Scientist: The target is the phosphate regulon transcriptional regulatory protein PhoB (SphR) from Euzebya, possibly just one domain of it: MRVLVVDDEPDIRFIIGTSLQRWGYETAEATNAEEAYAICRDDPPDIMLLDVSMPGETGIELLDRLRADDLIPGPTALLSAAFPGQLAGVAADHGVVHLPKPFGLEDLEDLVADLASRVTG

The starting binder is a nanobody: QVQLVESGGGSVQAGGSLRLSCAASGSISSFEAVGWFRQAPGKEREGVAALYIRFGVPYYANSVKGRFTVSLDNAKNTVYLQMNSLKPEDTALYYCAADNKFWIYDPLRLDYDYWGQGTQVTVSA

Folding the sequences together gives this model.
Amino acid sequence: MRVLVVDDEPDIRFIIGTSLQRWGYETAEATNAEEAYAICRDDPPDIMLLDVSMPGETGIELLDRLRADDLIPGPTALLSAAFPGQLAGVAADHGVVHLPKPFGLEDLEDLVADLASRVTG
Amino acid sequence: QVQLVESGGGSVQAGGSLRLSCAASGSISSFEAVGWFRQAPGKEREGVAALYIRFGVPYYANSVKGRFTVSLDNAKNTVYLQMNSLKPEDTALYYCAADNKFWIYDPLRLDYDYWGQGTQVTVSA
């Protein structure tokens, strides 16, 4: 089970990636939307964790572009700051889940396990 | 009961340095995070720096990045805040805090479980 982590902050990618590996997942990383798009096109993961607040193309804009190109790789979660009501509407519109920032390691573990349960072979 | 005691505060001229210490009555490495917070007179308490204990990853408020360094000495059961290039705006009562919850993205939240009494830092122009 391979999880793509898309986040522009190196320490966040390290924390999330290390935790995922410890829980038994393989990981891939992207530092921006362009890298994430290329991975989804060329070497798709099973699950994507997608930060909304990235410089340049946001996670929501990337998700729209992936959907338009039929490149959404599998179960996806949006990671966003602050306003769950705003994100809940956007997440529902895109058929994805959301995890509001800040969140704990236990919240992340539970979310990823739920996403993993949705993966269709 | 966990008790946190700050020390190392004092008066310094702008451009100077101070090192704050935070000692814990229990094992400090058992927490998920230790943070430094400050409150200037008439202002609200704000986060300054934190250390994610499990990962050894520091986090800094933008106002102190490049000037302040948070670190842990496990042998002494002490967290330090090294403050360099101090400015008058850094004048505040500085608190150490420890938290049992690991919060990704926002370790400078004000709802830490345990708090010290604070140590005063005064920076003269």

How does it sit?

Colleague: All structures and binding outcomes here are computed, not measured. Numbering runs sequentially along each chain, without an antibody scheme. The binder's CDR2 residues Tyr52, Phe55 and Val57 lie against the target helix carrying Phe14 and Ile15. Its CDR3, from Phe102 to Asp106, spans that helix and the target's loop around Pro102 and Phe103.

Scientist: R109L replaces a CDR3 arginine that has no steady target contact. Which way does binding move?

Colleague: Downward, by prediction. The mutant has no reliable pose, and the contacts don't explain why.

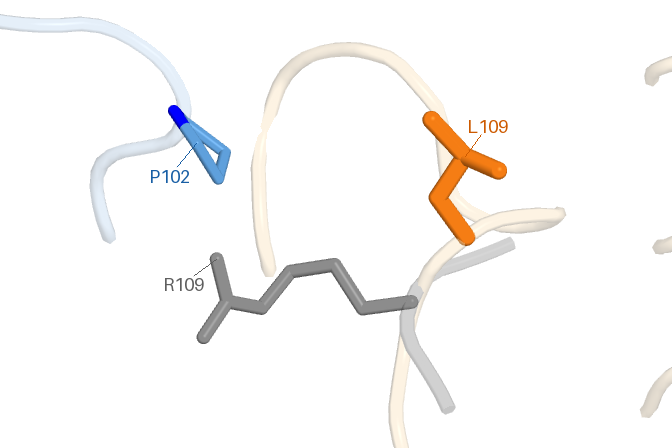
R109L near target Pro102, with the old side chain gray, the new one orange and target residues blue. Each close-up shows one of several predicted models, with close polar atoms joined by dashes; the text follows the consensus of the predictions, so the two can differ.

Scientist: Take V57K with I104E. Val57 touches target Asp11, Phe14 and Ile15. Ile104 touches target Ile15 and Phe103, sharing a backbone hydrogen bond with the latter. Do they improve, impair or maintain binding?

Colleague: They likely impair it greatly, and no dependable pose emerges. Charges probably suit these largely hydrophobic sites poorly, but neither edit can be blamed individually.

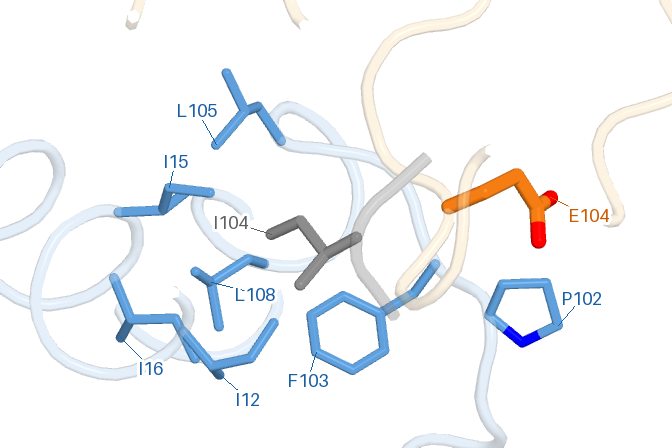
I104E, laid onto the earlier pose, near target Ile12, Ile15, Ile16 and Phe103.

Scientist: Y105M replaces a CDR3 tyrosine that hydrogen-bonds to target Asp7 and rests against target Ile12, Lys101 and Phe103. Keep or drop?

Colleague: Drop it; predicted binding suffers badly, and its placement is uncertain. Methionine lacks both the ring and the hydroxyl, and either could matter.

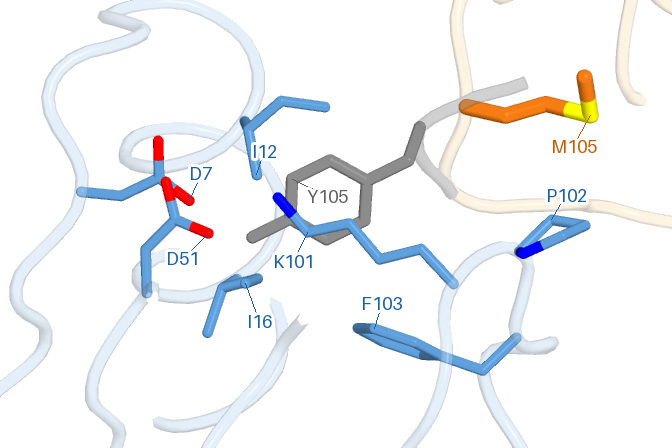
Y105M near target Asp7, Ile12, Lys101 and Phe103.

Scientist: V57W enlarges the valine against target Asp11, Phe14 and Ile15. How does it compare with the best design so far?

Colleague: It probably underperforms, and finds no convincing pose. Tryptophan may be too bulky for this spot on the helix.

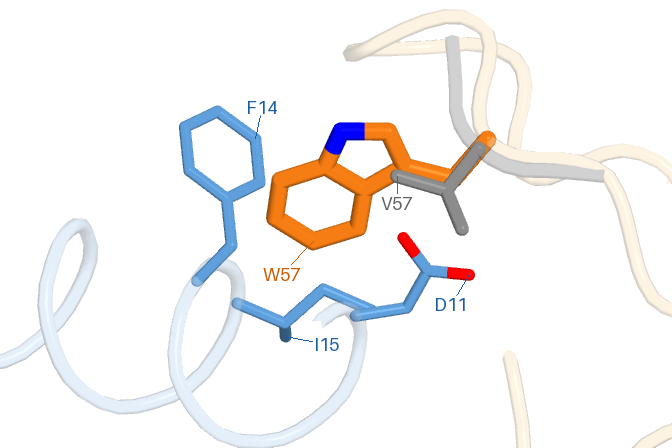
V57W, laid onto the earlier pose, near target Asp11, Phe14 and Ile15.

Scientist: Consider F55T with F102G. The binder's Phe55 covers target Phe14, Ile15, Thr18 and Leu105, and its Phe102 meets target Ile15 and Leu105. Can this mutant out-bind the best design so far?

Colleague: Yes, it is predicted to, so both edits carry forward. Thr55 touches target Thr18 and Arg22, while Gly102 forms a backbone hydrogen bond with target Leu105. Removing a ring may let CDR3 settle closer, though this mutant cannot separate the two edits.

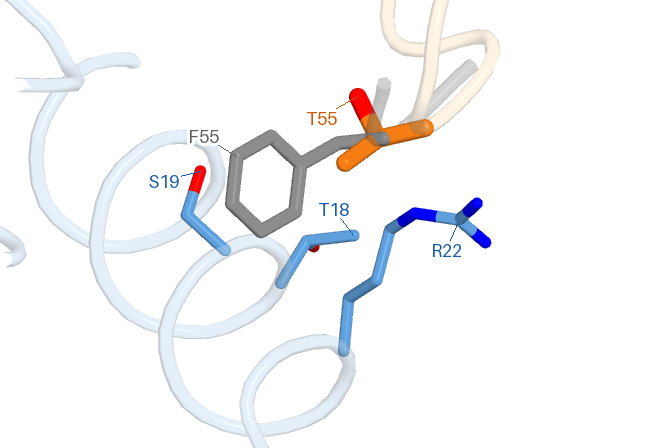
F55T, with the old binder laid onto the new pose, near target Thr18, Ser19 and Arg22.

Scientist: Now I104L. In this design, Ile104 touches target Ile15, Ile16, Phe103, Gly104, Leu105 and Leu108, and retains its backbone bond. Which way does binding go?

Colleague: Upward; predicted binding improves, and the edit stays. Leu104 keeps the bond to target Phe103 and reaches target Ile12, while leaving Gly104 and Leu108. Branching farther from the backbone may fit this hydrophobic patch better.

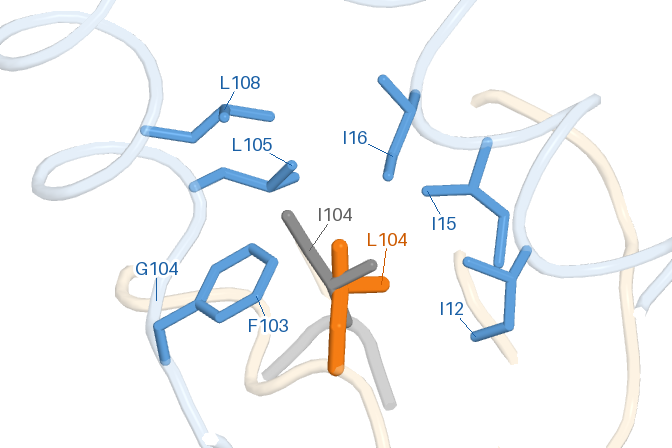
I104L among target Ile12, Ile15, Ile16, Phe103 and Leu105.

Scientist: G102L adds a side chain where the glycine now only grazes target Phe103, Gly104 and Leu105. What is your estimate?

Colleague: It likely impairs binding severely. Leu102 touches target Ile15 and Leu105, with a backbone bond to the latter, and binder Arg54 gains hydrogen bonds. However, binder Val57 loses target Phe14 and Ile15. The added bulk may shift CDR2 out of place.

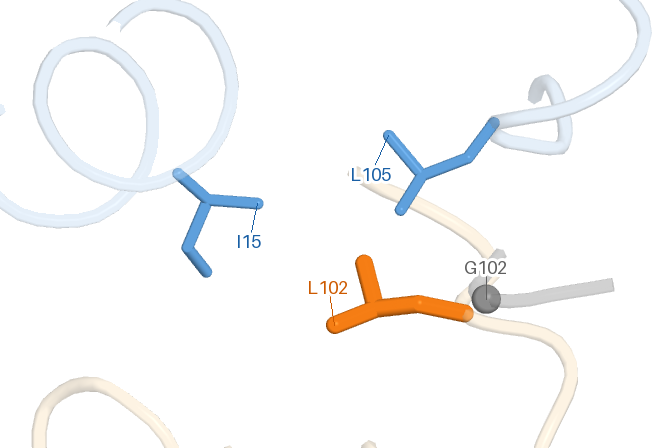
G102L near target Ile15 and Leu105.

Scientist: G102N puts a polar side chain at that same lightly touching position. Would you keep it?

Colleague: Drop it; expected binding falls sharply, with no trustworthy pose. Since leucine also loses, the position may need glycine's small size or backbone freedom.

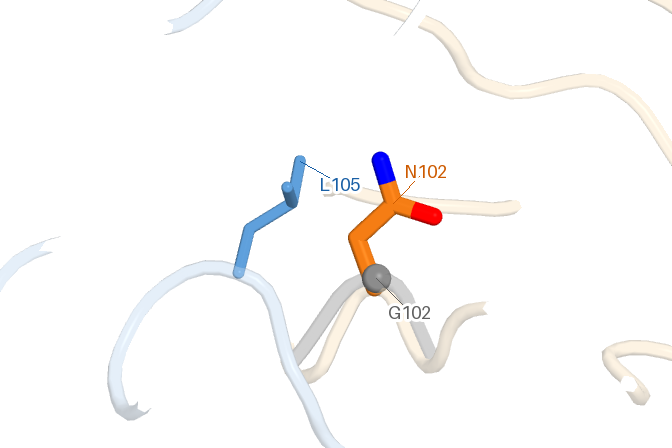
G102N near target Leu105.

Scientist: D106Y replaces the CDR3 aspartate resting on target Pro102. How does it compare?

Colleague: It probably falls far below the best design so far, and its pose is unresolved. Aspartate may help shape the loop, but its contact with the proline doesn't explain so large a loss.

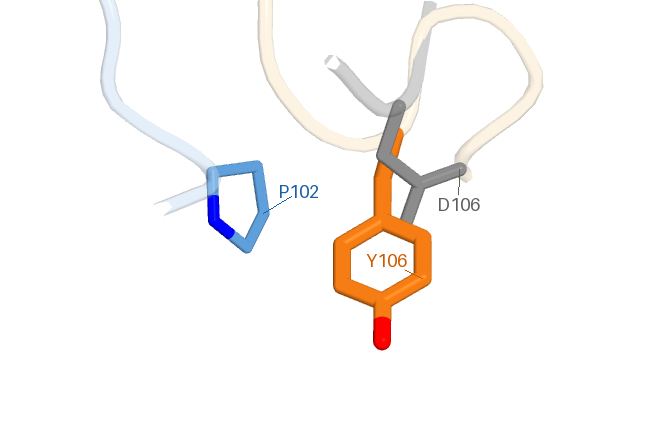
D106Y, laid onto the earlier pose, near target Pro102.

Scientist: Pair V57F with D106Y, changing the valine on target Asp11, Phe14 and Ile15 and the aspartate on target Pro102. Can that bind better?

Colleague: No, it is predicted to fall far short. Phe57 keeps valine's partners, but Tyr106 has no steady contact, and binder Thr55 loses target Ile15. D106Y alone is very costly, so this says little about V57F.

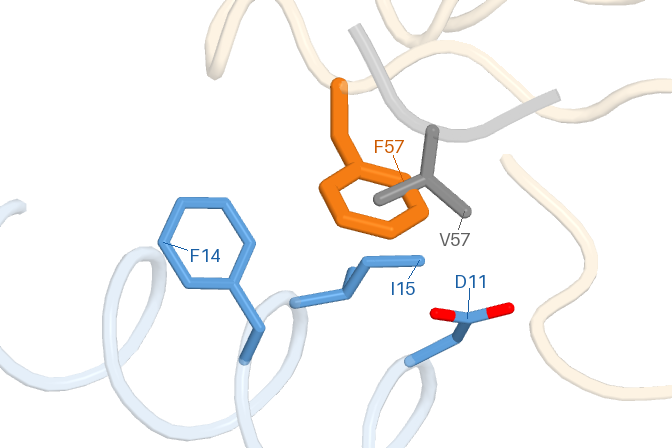
V57F in the double mutant, near target Asp11, Phe14 and Ile15.

Scientist: Then take V57F alone, against those same three residues. Which direction?

Colleague: Downward; modelled binding deteriorates. The ring keeps those contacts and binder Gly102 gains a backbone bond to target Leu105, but binder Thr55 loses target Phe14 and Ile15. The ring may crowd its neighbor off the helix.

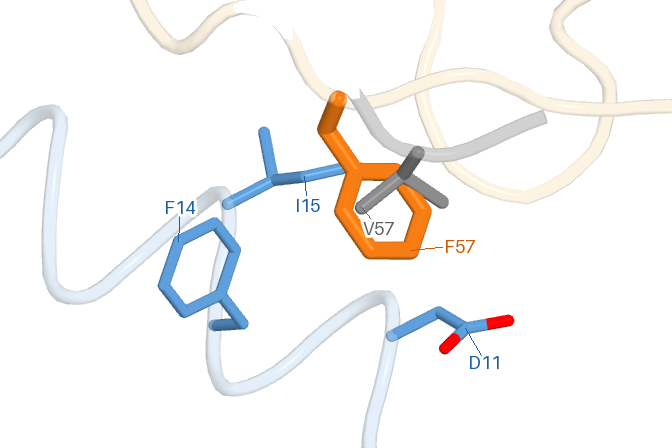
V57F near target Asp11, Phe14 and Ile15.

Scientist: T55R replaces the threonine now touching target Phe14, Ile15 and Thr18. What should I expect?

Colleague: It likely impairs binding heavily, leaving no credible pose. Arginine would bring positive charge to a largely hydrophobic surface near target Arg22, which could repel it.

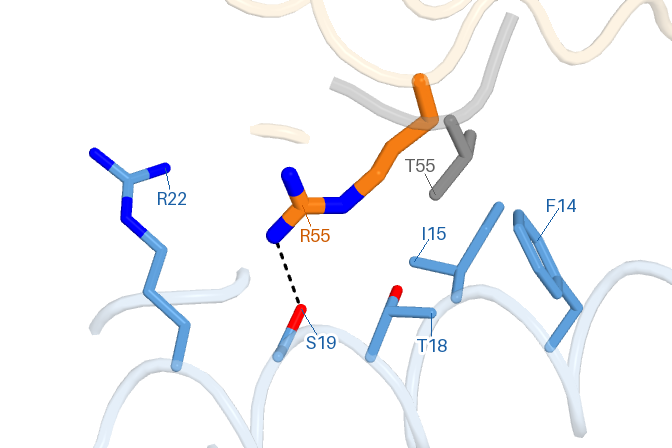
T55R near target Phe14, Ile15, Thr18 and Arg22.

Scientist: L104T changes the leucine nestled among target Ile12, Ile15, Ile16, Phe103 and Leu105. Keep or drop?

Colleague: Drop it; predicted binding suffers greatly, and the pose becomes uncertain. Threonine is shorter and polar, so it probably fills this greasy patch poorly.

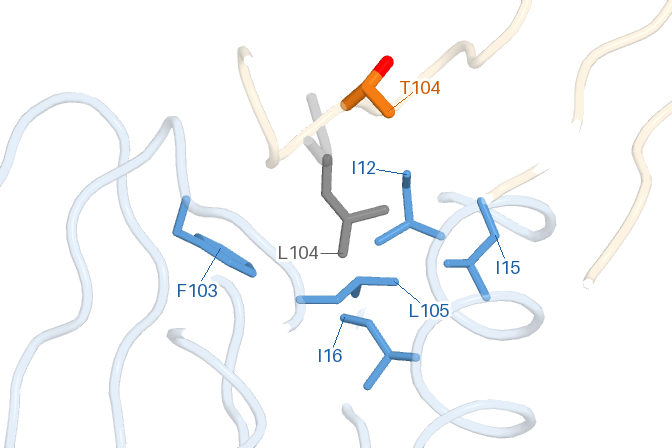
L104T among target Ile12, Ile15, Ile16, Phe103 and Leu105.

Scientist: Combine V57F and G102L. The valine touches target Asp11, Phe14 and Ile15, and the glycine skims target residues 103 to 105. How does that compare?

Colleague: It probably underperforms by a wide margin. Leu102 meets target Ile15 and Leu105, but Phe57 holds only target Asp11, and binder Leu104 loses target Leu105. Each edit loses alone, and neither appears to rescue the other.

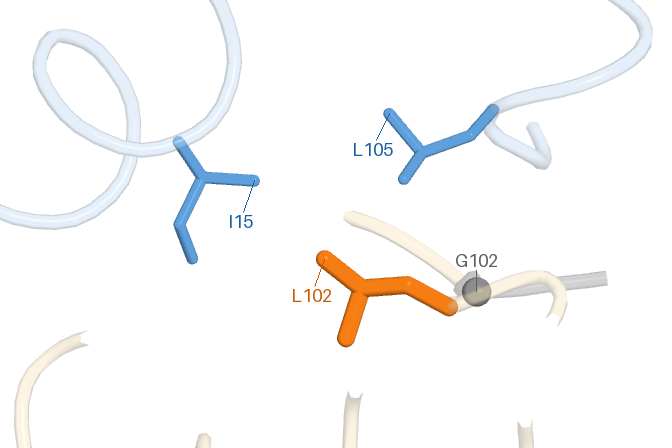
G102L in the double mutant, near target Ile15 and Leu105.

Scientist: T55F restores the original ring where threonine touches target Phe14, Ile15 and Thr18. Can it beat the best design so far?

Colleague: Yes, by prediction, and it carries forward. Phe55 keeps those partners and adds target Leu105, which binder Leu104 gives up. The ring probably covers more hydrophobic surface. This suggests that the earlier paired gain came from F102G.

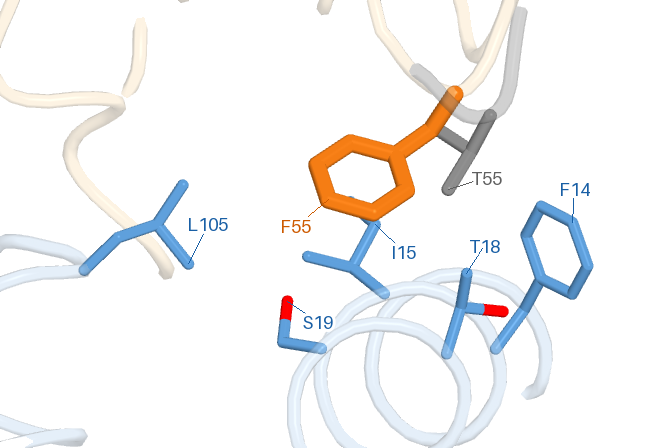
T55F near target Phe14, Ile15, Thr18 and Leu105.

Scientist: With Phe55 back, take V57F and D106Y again. Valine still meets target Asp11, Phe14 and Ile15, and aspartate meets target Pro102. Which way?

Colleague: Steeply downward in predicted binding, with no settled pose. Restoring Phe55 doesn't appear to make room for this pair.

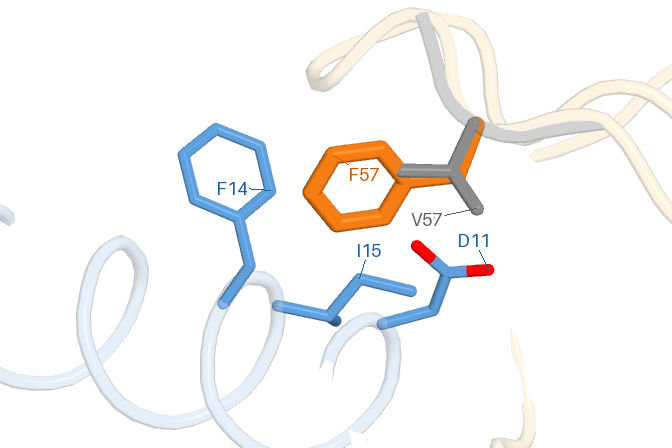
V57F in the double mutant, laid onto the earlier pose, near target Asp11, Phe14 and Ile15.

Scientist: And V57F alone in this design, replacing valine on the same three residues?

Colleague: It likely impairs binding greatly. Phe57 keeps all three, while binder Glu32 loses target Leu105. Crowding beside Phe55 is plausible, but the contacts hardly explain the size of the drop.

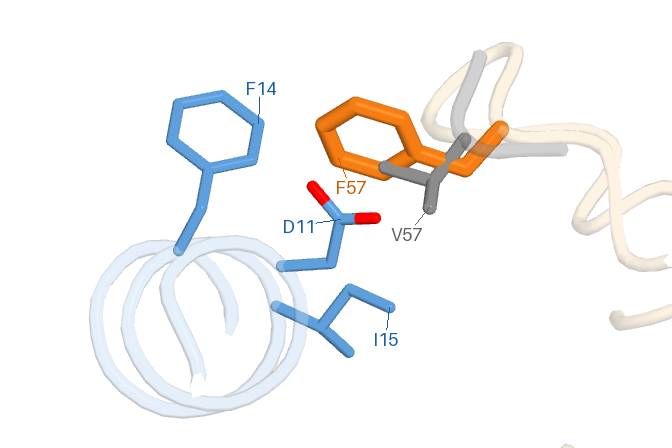
V57F beside target Asp11, Phe14 and Ile15.

Scientist: Consider V34M with G102L. Val34, in CDR1, has no steady target contact, and Gly102 just brushes target residues 103 to 105. Would you keep them?

Colleague: Drop them; predicted binding suffers. Met34 makes no steady contact either. Leu102 touches target Leu105 and bonds to its backbone, but binder Lys101 loses its own backbone bond there, and binder Glu32 and Arg54 lose contacts. That fits leucine's earlier losses, though V34M's share is unknown.

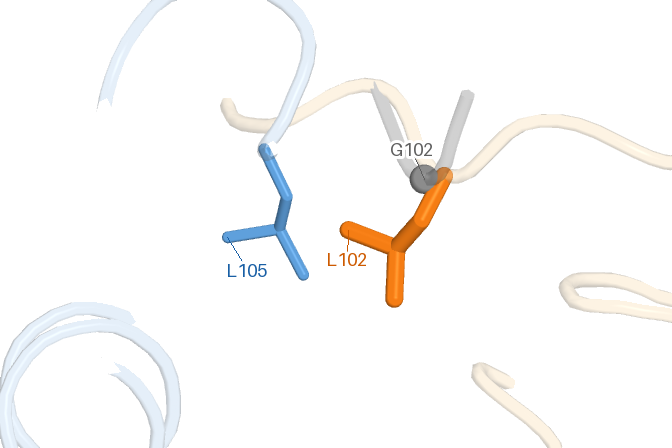
G102L beside target Leu105.

Scientist: Which design is best overall?

Colleague: The one differing from the start by F102G and I104L: QVQLVESGGGSVQAGGSLRLSCAASGSISSFEAVGWFRQAPGKEREGVAALYIRFGVPYYANSVKGRFTVSLDNAKNTVYLQMNSLKPEDTALYYCAADNKGWLYDPLRLDYDYWGQGTQVTVSA

It is predicted to bind far better than the start, with a confidently modelled interface.

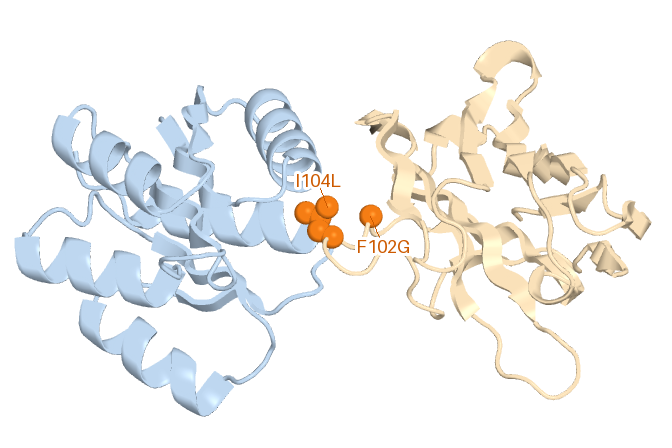
The final complex, with the target pale blue, the binder pale orange and side chains differing from the start as orange spheres.

Scientist: So what does this target want from a binder?

Colleague: The predictions favor hydrophobic cover around target Ile15 and the neighboring loop, secured by backbone hydrogen bonds from binder Leu104 to target Phe103 and from binder Lys101 to target Leu105. In CDR2, they favor an aromatic ring at 55 and a compact valine at 57. In CDR3, they favor glycine at 102, leucine at 104, tyrosine at 105 reaching target Asp7, and aspartate at 106. Arg109, which touches target Pro102 in the final design, also seems worth keeping.

They disfavor arginine at 55, large rings at 57 or 106, added bulk at 102 and polar side chains at 104. Fit appears to matter more than extra contacts, since a larger side chain can gain a partner while costing its neighbors theirs.